Student: The target is bacterial 7,8-dihydroneopterin aldolase: MRDQPLDEIQIRDLLLRCVIGINDWERDIKQDVLINVTLYADLSAACASDHITDTIDYFTLCERISAHVEGSEHLLVEAMAEHLAGLCLEDPRVVRCRVSVEKPGALRFAQSVGVAIHRSRD

The starting design is a 93-residue minibinder: GLTIEERIDEAKEDIKALGPGERAEFYKAKPKLWLLYYKALRARRDGESVSSIERELDRLFYEALNRFSNPQYRNQLEFLYNFFKRMAFRRRR

Modelled complex:
Amino acid sequence: MRDQPLDEIQIRDLLLRCVIGINDWERDIKQDVLINVTLYADLSAACASDHITDTIDYFTLCERISAHVEGSEHLLVEAMAEHLAGLCLEDPRVVRCRVSVEKPGALRFAQSVGVAIHRSRD
Amino acid sequence: GLTIEERIDEAKEDIKALGPGERAEFYKAKPKLWLLYYKALRARRDGESVSSIERELDRLFYEALNRFSNPQYRNQLEFLYNFFKRMAFRRRR
Repeated sequence: MRDQPLDEIQIRDLLLRCVIGINDWERDIKQDVLINVTLYADLSAACASDHITDTIDYFTLCERISAHVEGSEHLLVEAMAEHLAGLCLEDPRVVRCRVSVEKPGALRFAQSVGVAIHRSRD
Repeated sequence: GLTIEERIDEAKEDIKALGPGERAEFYKAKPKLWLLYYKALRARRDGESVSSIERELDRLFYEALNRFSNPQYRNQLEFLYNFFKRMAFRRRR
């Protein structure tokens, strides 16, 4: 390891409604999904310039994530997370991302259940 | 993505769509909470008071908790209520 750790952009606690799950009763109802995204990138240019074109358009990314999730009917949270990671990596300045998709309160004795995946460019 | 108006319309439709039964009553209760949350977000966007919306949210939440004993239903209602209170009804600085 010779390089500095990458900088982070975080979209935290994006709460949306969508159809999700494999059970027949889940296919006609909307459930709550809690989404967390971290983008890993070198932000030094934006930090130095204070110019919006030197950073990643995370506002548009958040809108695209919301549009996909609210319009989707994934069977698995894994598949949803994979699609969202693809959106995150569309800007070539994003080196890596972490995408978390959780269903709050879906298990009897847990605050949530879900997945977090890591995807890199390549 | 959906506009706040479209989210409001969807929540209203989801409230109407379900038949009888405890599962159906629970899945009616959730979009009612979501509807109030969206209305609160719209009111804040427009510089309007959320006080009456908050009172209705509190009423519906405690009414729903008294109706449902299923731990998963209660956990989901509590998560939504606490999230909505923090995100839409917390005083701004």

How does it sit on the target?

Tutor: The structures and binding effects we discuss all come from computation, not measurement. The binder's first helix makes salt bridges: R7 to target E70, E10 to target K30, and D14 to target R17 and K30. On its second helix, R23 and Y27 lean on target W25, and W34 lies across target strand residues L15, L16, R17 and D32. The binder's own K30 pairs with that same D32.

On the fourth helix, P71, Q72, N75 and Q76 meet the target loop from G105 to R108, while F79, L80 and F83 rest on or beside the strands. Each variant is compared with the incumbent, the best design so far.

Student: If Q72E is made, would you expect a stronger or weaker binder?

Tutor: Neither; it is predicted to be comparable. Glutamate still touches target L107 and R108 but loses glutamine's hydrogen bond to the target A106 backbone. Binder Q76 gains one to the target G105 backbone, which may compensate.

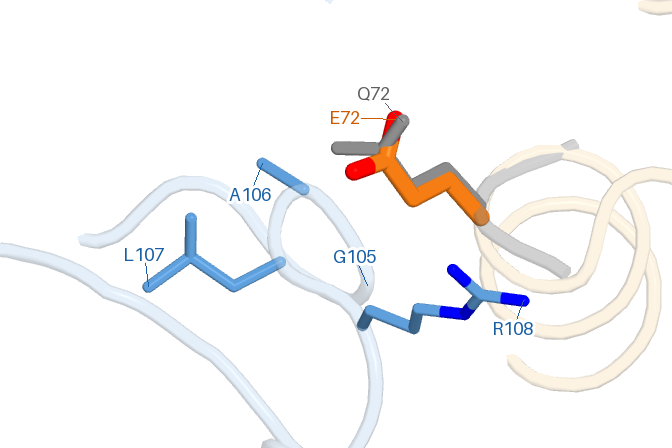
Q72E beside target G105 to R108, with the old side chain gray, the new one orange and target residues blue. Here and below, any dashes link polar atoms that lie close in one sampled model; a bond that most other predictions lack is treated as absent in the text.

Student: Would the P71V variant bind more weakly than the incumbent, or more strongly?

Tutor: Probably neither; the predictions are roughly equal. Valine rests against target R108 as proline does, so either small nonpolar side chain seems to serve.

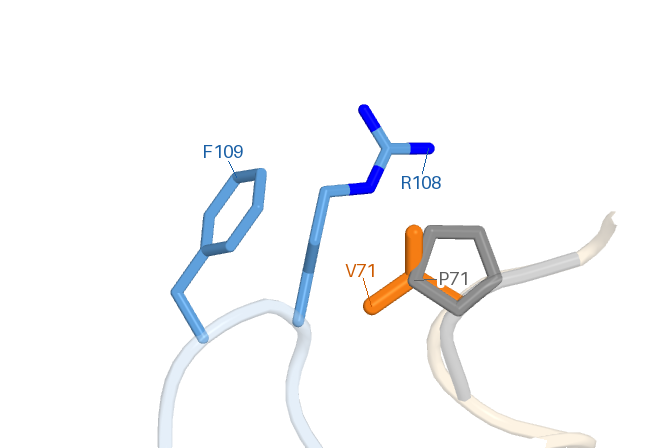
P71V with target R108 and F109.

Student: Is D14Y better, worse or the same for binding?

Tutor: Far worse, by prediction. Aspartate's negative charge complements target R17 and K30, while tyrosine is bulky and neutral. Losing those salt bridges is a plausible cause, but the variant has no reliable bound arrangement to inspect.

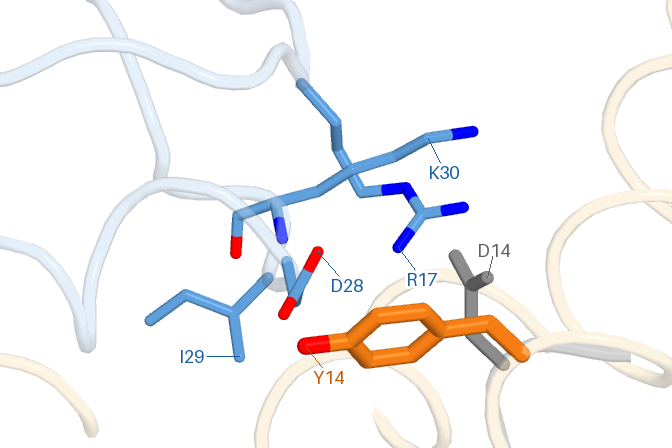
D14Y laid onto the earlier design's pose, near target R17, D28, I29 and K30.

Student: With R86P, would you call the binder stronger or weaker?

Tutor: Much weaker, as modelled, and it cannot be placed with confidence. R86 only grazes target D13, so little direct contact is at stake. Proline lacks the backbone hydrogen that a helix needs, and it may distort the fourth helix, which carries much of the interface.

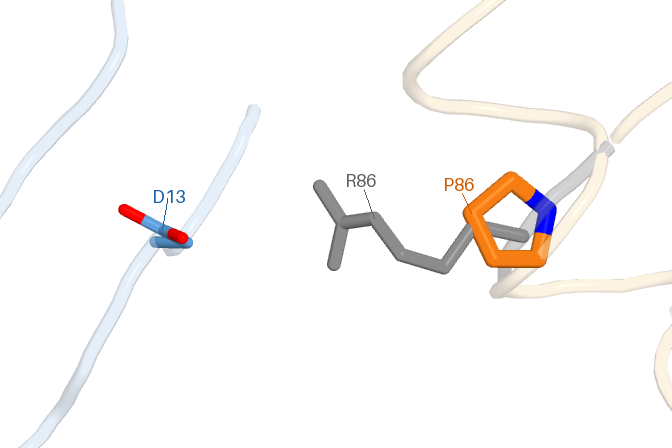
R86P laid onto the earlier design's pose, near target D13.

Student: Would L80Y weaken or strengthen binding?

Tutor: It is predicted to weaken it greatly. L80, on the fourth helix, sits against target D32, and with tyrosine no dependable pose emerges. The space may be too tight for a rigid ring.

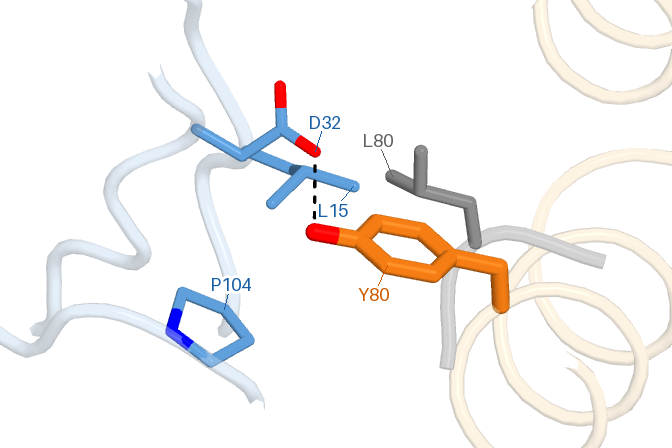
L80Y with target L15, D32 and P104.

Student: Is F83M better than the incumbent, worse or the same?

Tutor: Worse, in the prediction. Methionine touches target D13 and L15 just as phenylalanine does, and contacts even appear elsewhere, including binder F84 against target L15. The contacts don't explain the drop, though a flat ring may cover this patch better than a flexible chain.

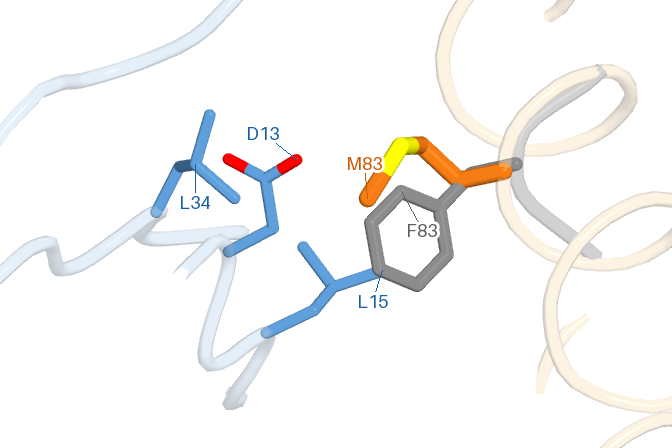
F83M with target D13, L15 and L34.

Student: Does G1S give a stronger or weaker binder?

Tutor: Neither; computed binding is comparable. At the binder's tip, glycine hardly reaches target E63 and A67, whereas serine settles against target helix residues S66 and A67. A chain end may be too mobile for that to matter.

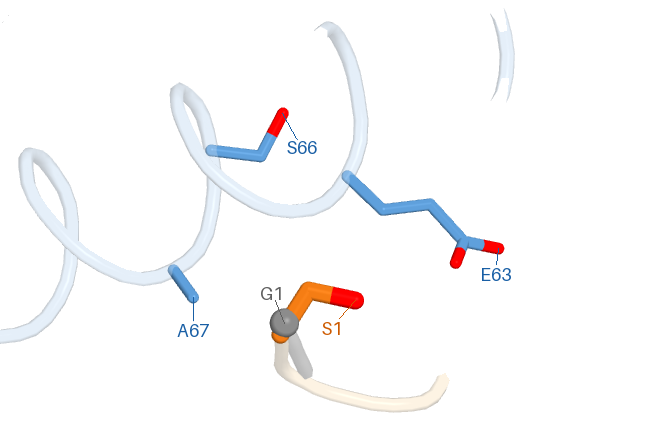
G1S with target E63, S66 and A67.

Student: Would the L80F variant bind more weakly or more strongly?

Tutor: Far more weakly, the prediction says. Leucine's fit against target D32 gives way to an uncertain placement. Phenylalanine lacks tyrosine's hydroxyl yet also fails, which points to the ring's size or shape.

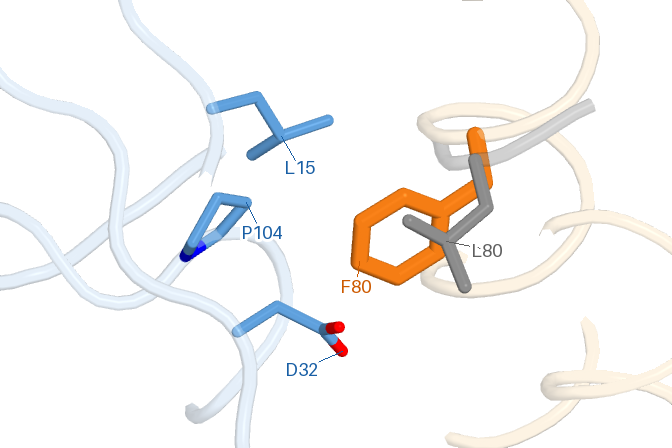
L80F with target L15, D32 and P104.

Student: Is the binder substitution K30Y better, worse or the same?

Tutor: Far worse, as computed. Tyrosine contacts target R17 and hydrogen-bonds to target D32, but lysine's salt bridge to D32 is gone. Binder Y27 also leaves target W25, and binder Q72 leaves target R108. The gains, even with a new bridge from binder R86 to target D13, apparently cannot replace the original charge pair and fit.

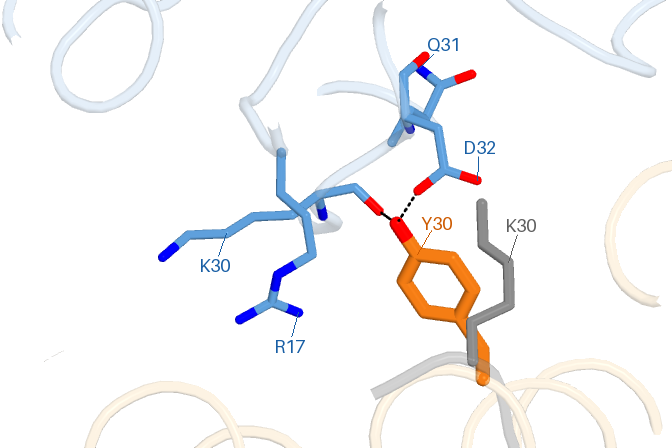
Binder K30Y with target R17, K30, Q31 and D32.

Student: If A11K is made, is the result stronger or weaker?

Tutor: Weaker, by prediction, and the binder sits differently. A11, on the first helix, just brushes target R17. In the new pose, lysine pairs with target D13 but lies near the like charge of target R12. Repulsion from R17 may be what displaces it.

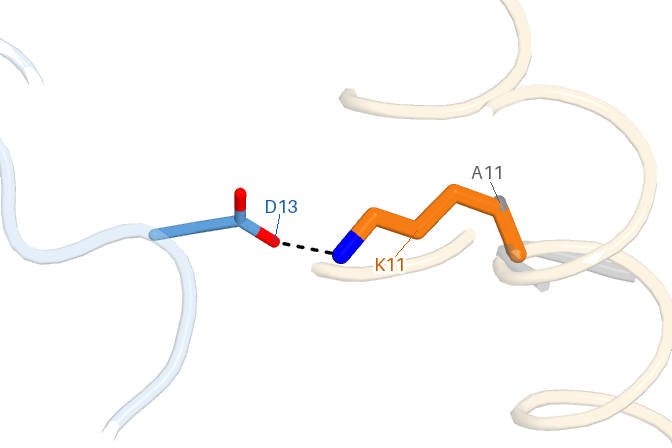
A11K near target D13, with the old binder laid onto the new pose.

Student: Would L80K bind more weakly than the incumbent, or more strongly?

Tutor: Much more weakly, as modelled, with no trustworthy pose. Lysine might seem a natural partner for target D32, but it fails as the rings do. The position appears to need leucine's compact, branched, nonpolar shape.

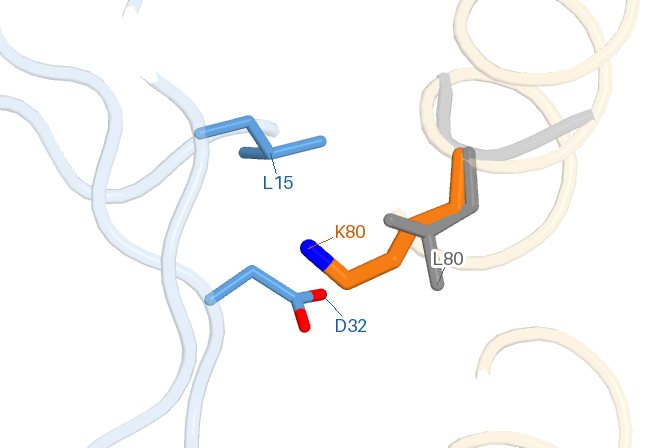
L80K laid onto the earlier design's pose, near target L15 and D32.

Student: Is A11I better, worse or the same?

Tutor: Far better in predicted binding, and it replaces the starting design as the incumbent. Isoleucine lies against target R17, which alanine scarcely reaches. Arginine has a hydrocarbon stem, and a nonpolar neighbour can plausibly fill the gap beside it without bringing lysine's positive charge. The gain comes even though binder Y27 loses contact with target W25 and I29, and binder Q72 loses its hydrogen bond to target A106.

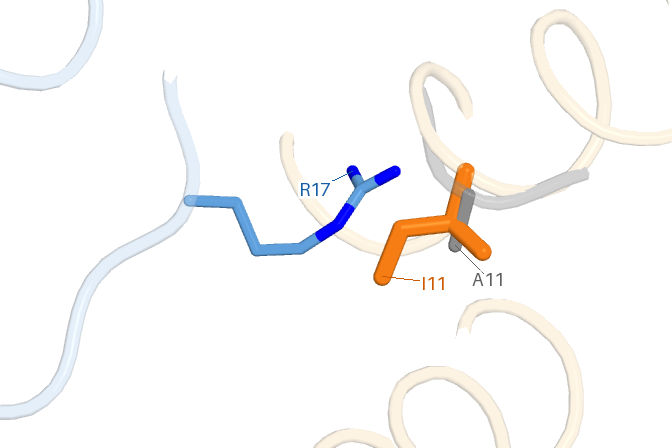
A11I with target R17.

Student: With A11I carried forward, does Q72E make a stronger or weaker binder?

Tutor: Neither; the prediction is again comparable, so Q72 stays. Both side chains rest on target L107 and R108, and glutamate forms no salt bridge with that arginine. Their similar shape seems to count for more than their charge.

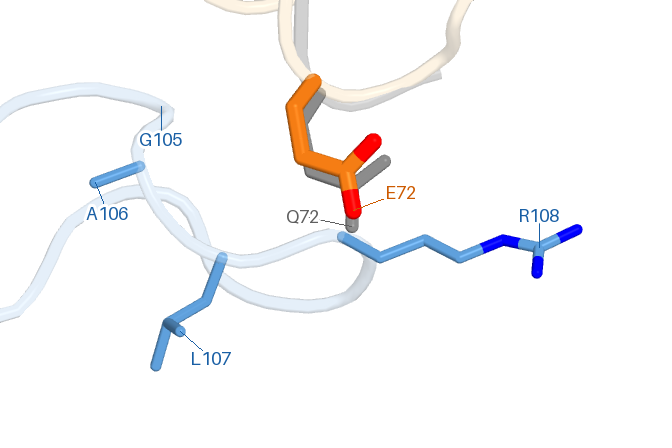
Q72E with target G105, A106, L107 and R108.

Student: Would F79W weaken or strengthen binding?

Tutor: A large weakening is predicted. F79 nestles among target L15, L34 and P104, a nonpolar patch on the strands. With tryptophan the binder finds no convincing position, suggesting that the larger ring system overfills the site.

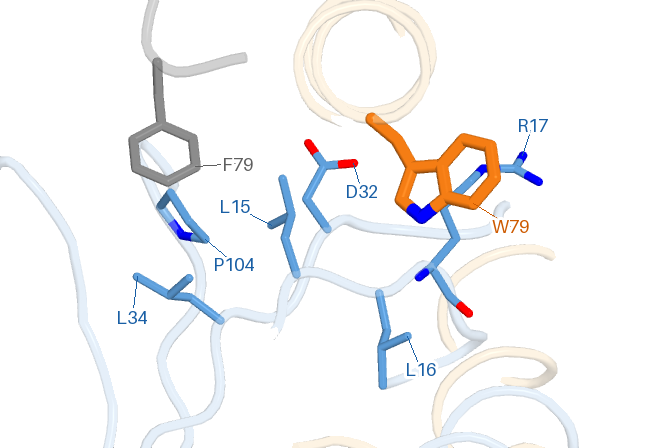
F79W laid onto the earlier design's pose, near target L15, L34, P104 and their neighbours.

Student: Is R7K better than the incumbent, worse or the same?

Tutor: About the same, as computed, and R7 stays. Lysine preserves the salt bridge to target E70, so either positive side chain seems sufficient.

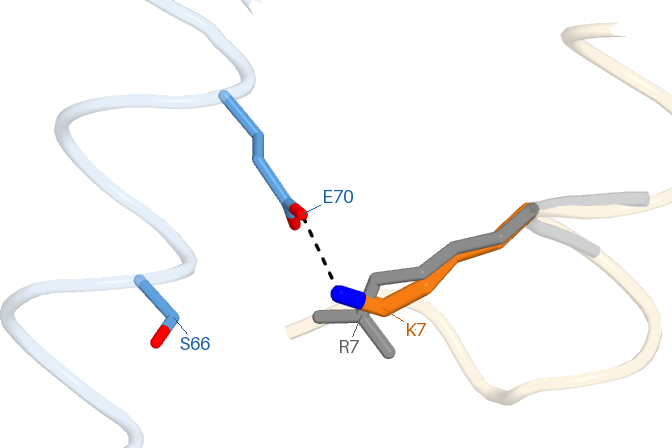
R7K with target S66 and E70.

Student: If L80Y is made alongside A11I, is the result stronger or weaker?

Tutor: Far weaker than the incumbent, by prediction. Replacing the leucine against target D32 again leaves the pose unresolved. The change on the first helix apparently makes no room for a ring here.

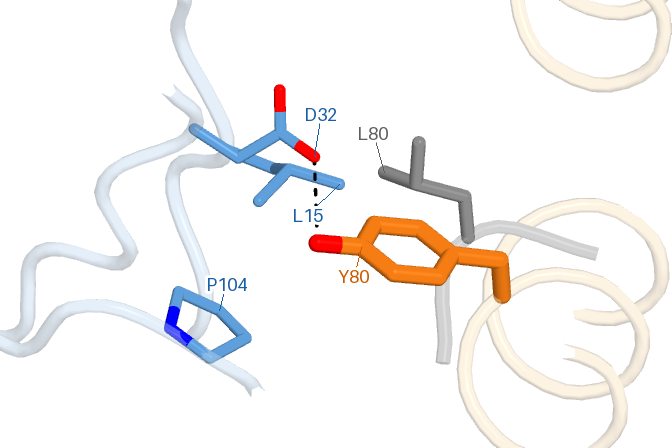
L80Y with target L15, D32 and P104.

Student: Would the P31Y variant bind more weakly or more strongly?

Tutor: More strongly, the prediction says, so P31Y joins A11I in the incumbent. Proline, on the second helix, only skims target R17. Tyrosine lies along target K30 and hydrogen-bonds to its backbone. Binder E10 also gains a salt bridge to target R17, and binder R23 and Y27 pick up contact with target W25. The longer reach probably helps, and removing proline may also let the helix settle.

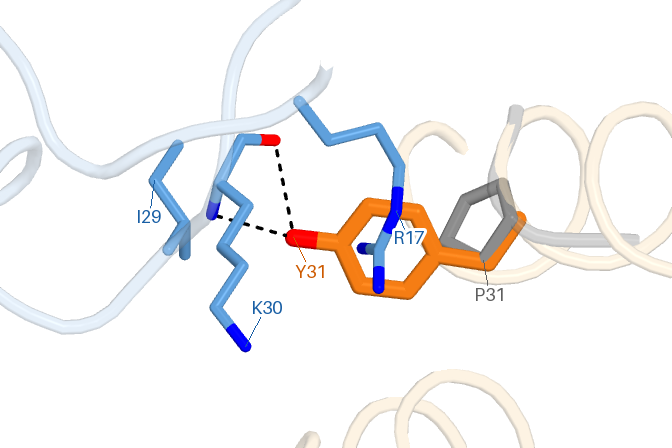
P31Y with target R17, I29 and K30.

Student: Is D14W better, worse or the same against that incumbent?

Tutor: Worse, as modelled. Tryptophan spreads over target D28, I29 and K30 but gives up the salt bridges to target R17 and K30. Binder N75 also loses its hydrogen bond to the target R108 backbone. Together with D14Y, this suggests that negative charge is worth more here than aromatic surface.

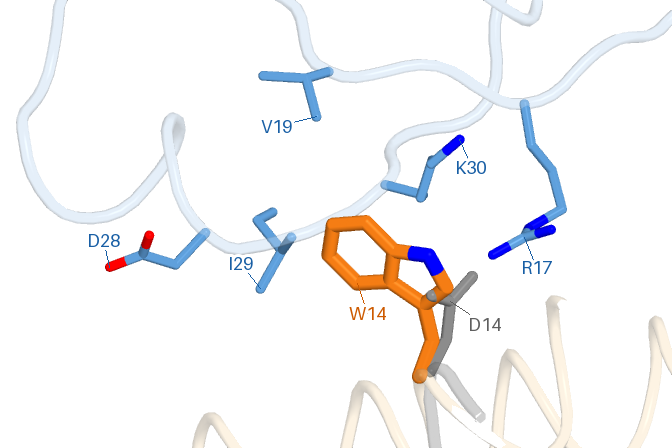
D14W with target R17, V19, D28, I29 and K30.

Student: Which design comes out best overall?

Tutor: The one carrying A11I and P31Y. Its interface is confidently modelled, and it is predicted to bind far better than the start.

Its sequence is: GLTIEERIDEIKEDIKALGPGERAEFYKAKYKLWLLYYKALRARRDGESVSSIERELDRLFYEALNRFSNPQYRNQLEFLYNFFKRMAFRRRR

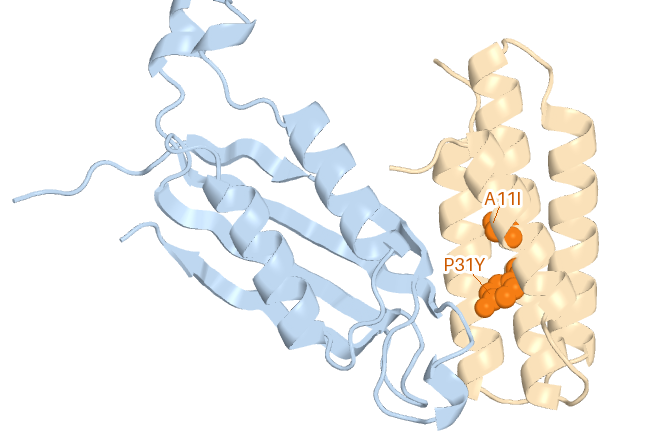
The whole final complex, with the target pale blue, the binder pale orange and the substituted side chains I11 and Y31 as orange spheres.

Student: So what does this target want from a binder?

Tutor: The predictions favor complementary charges around close packing on the strands. That means acidic binder residues at 10 and 14 facing target R17 and K30, lysine at binder 30 facing target D32, and arginine or lysine at binder 7 facing target E70. Beside those pairs, they favor a branched nonpolar side chain at binder 11 against target R17, and tyrosine at binder 31 reaching the target K30 backbone.

Binder W34, F79, L80 and F83 cover the strands around target L15 and D32. W34 is never varied, but the others appear to need their particular shapes: phenylalanine at 79 and 83, and leucine at 80. Binder positions 1, 71 and 72 tolerate the modest substitutions tried, without benefit.

On the binder, the predictions argue against trading the salt bridges at 14 or 30 for aromatic contacts, putting lysine at 11 or 80, forcing larger rings into 79 or 80, and placing proline at 86 in the fourth helix.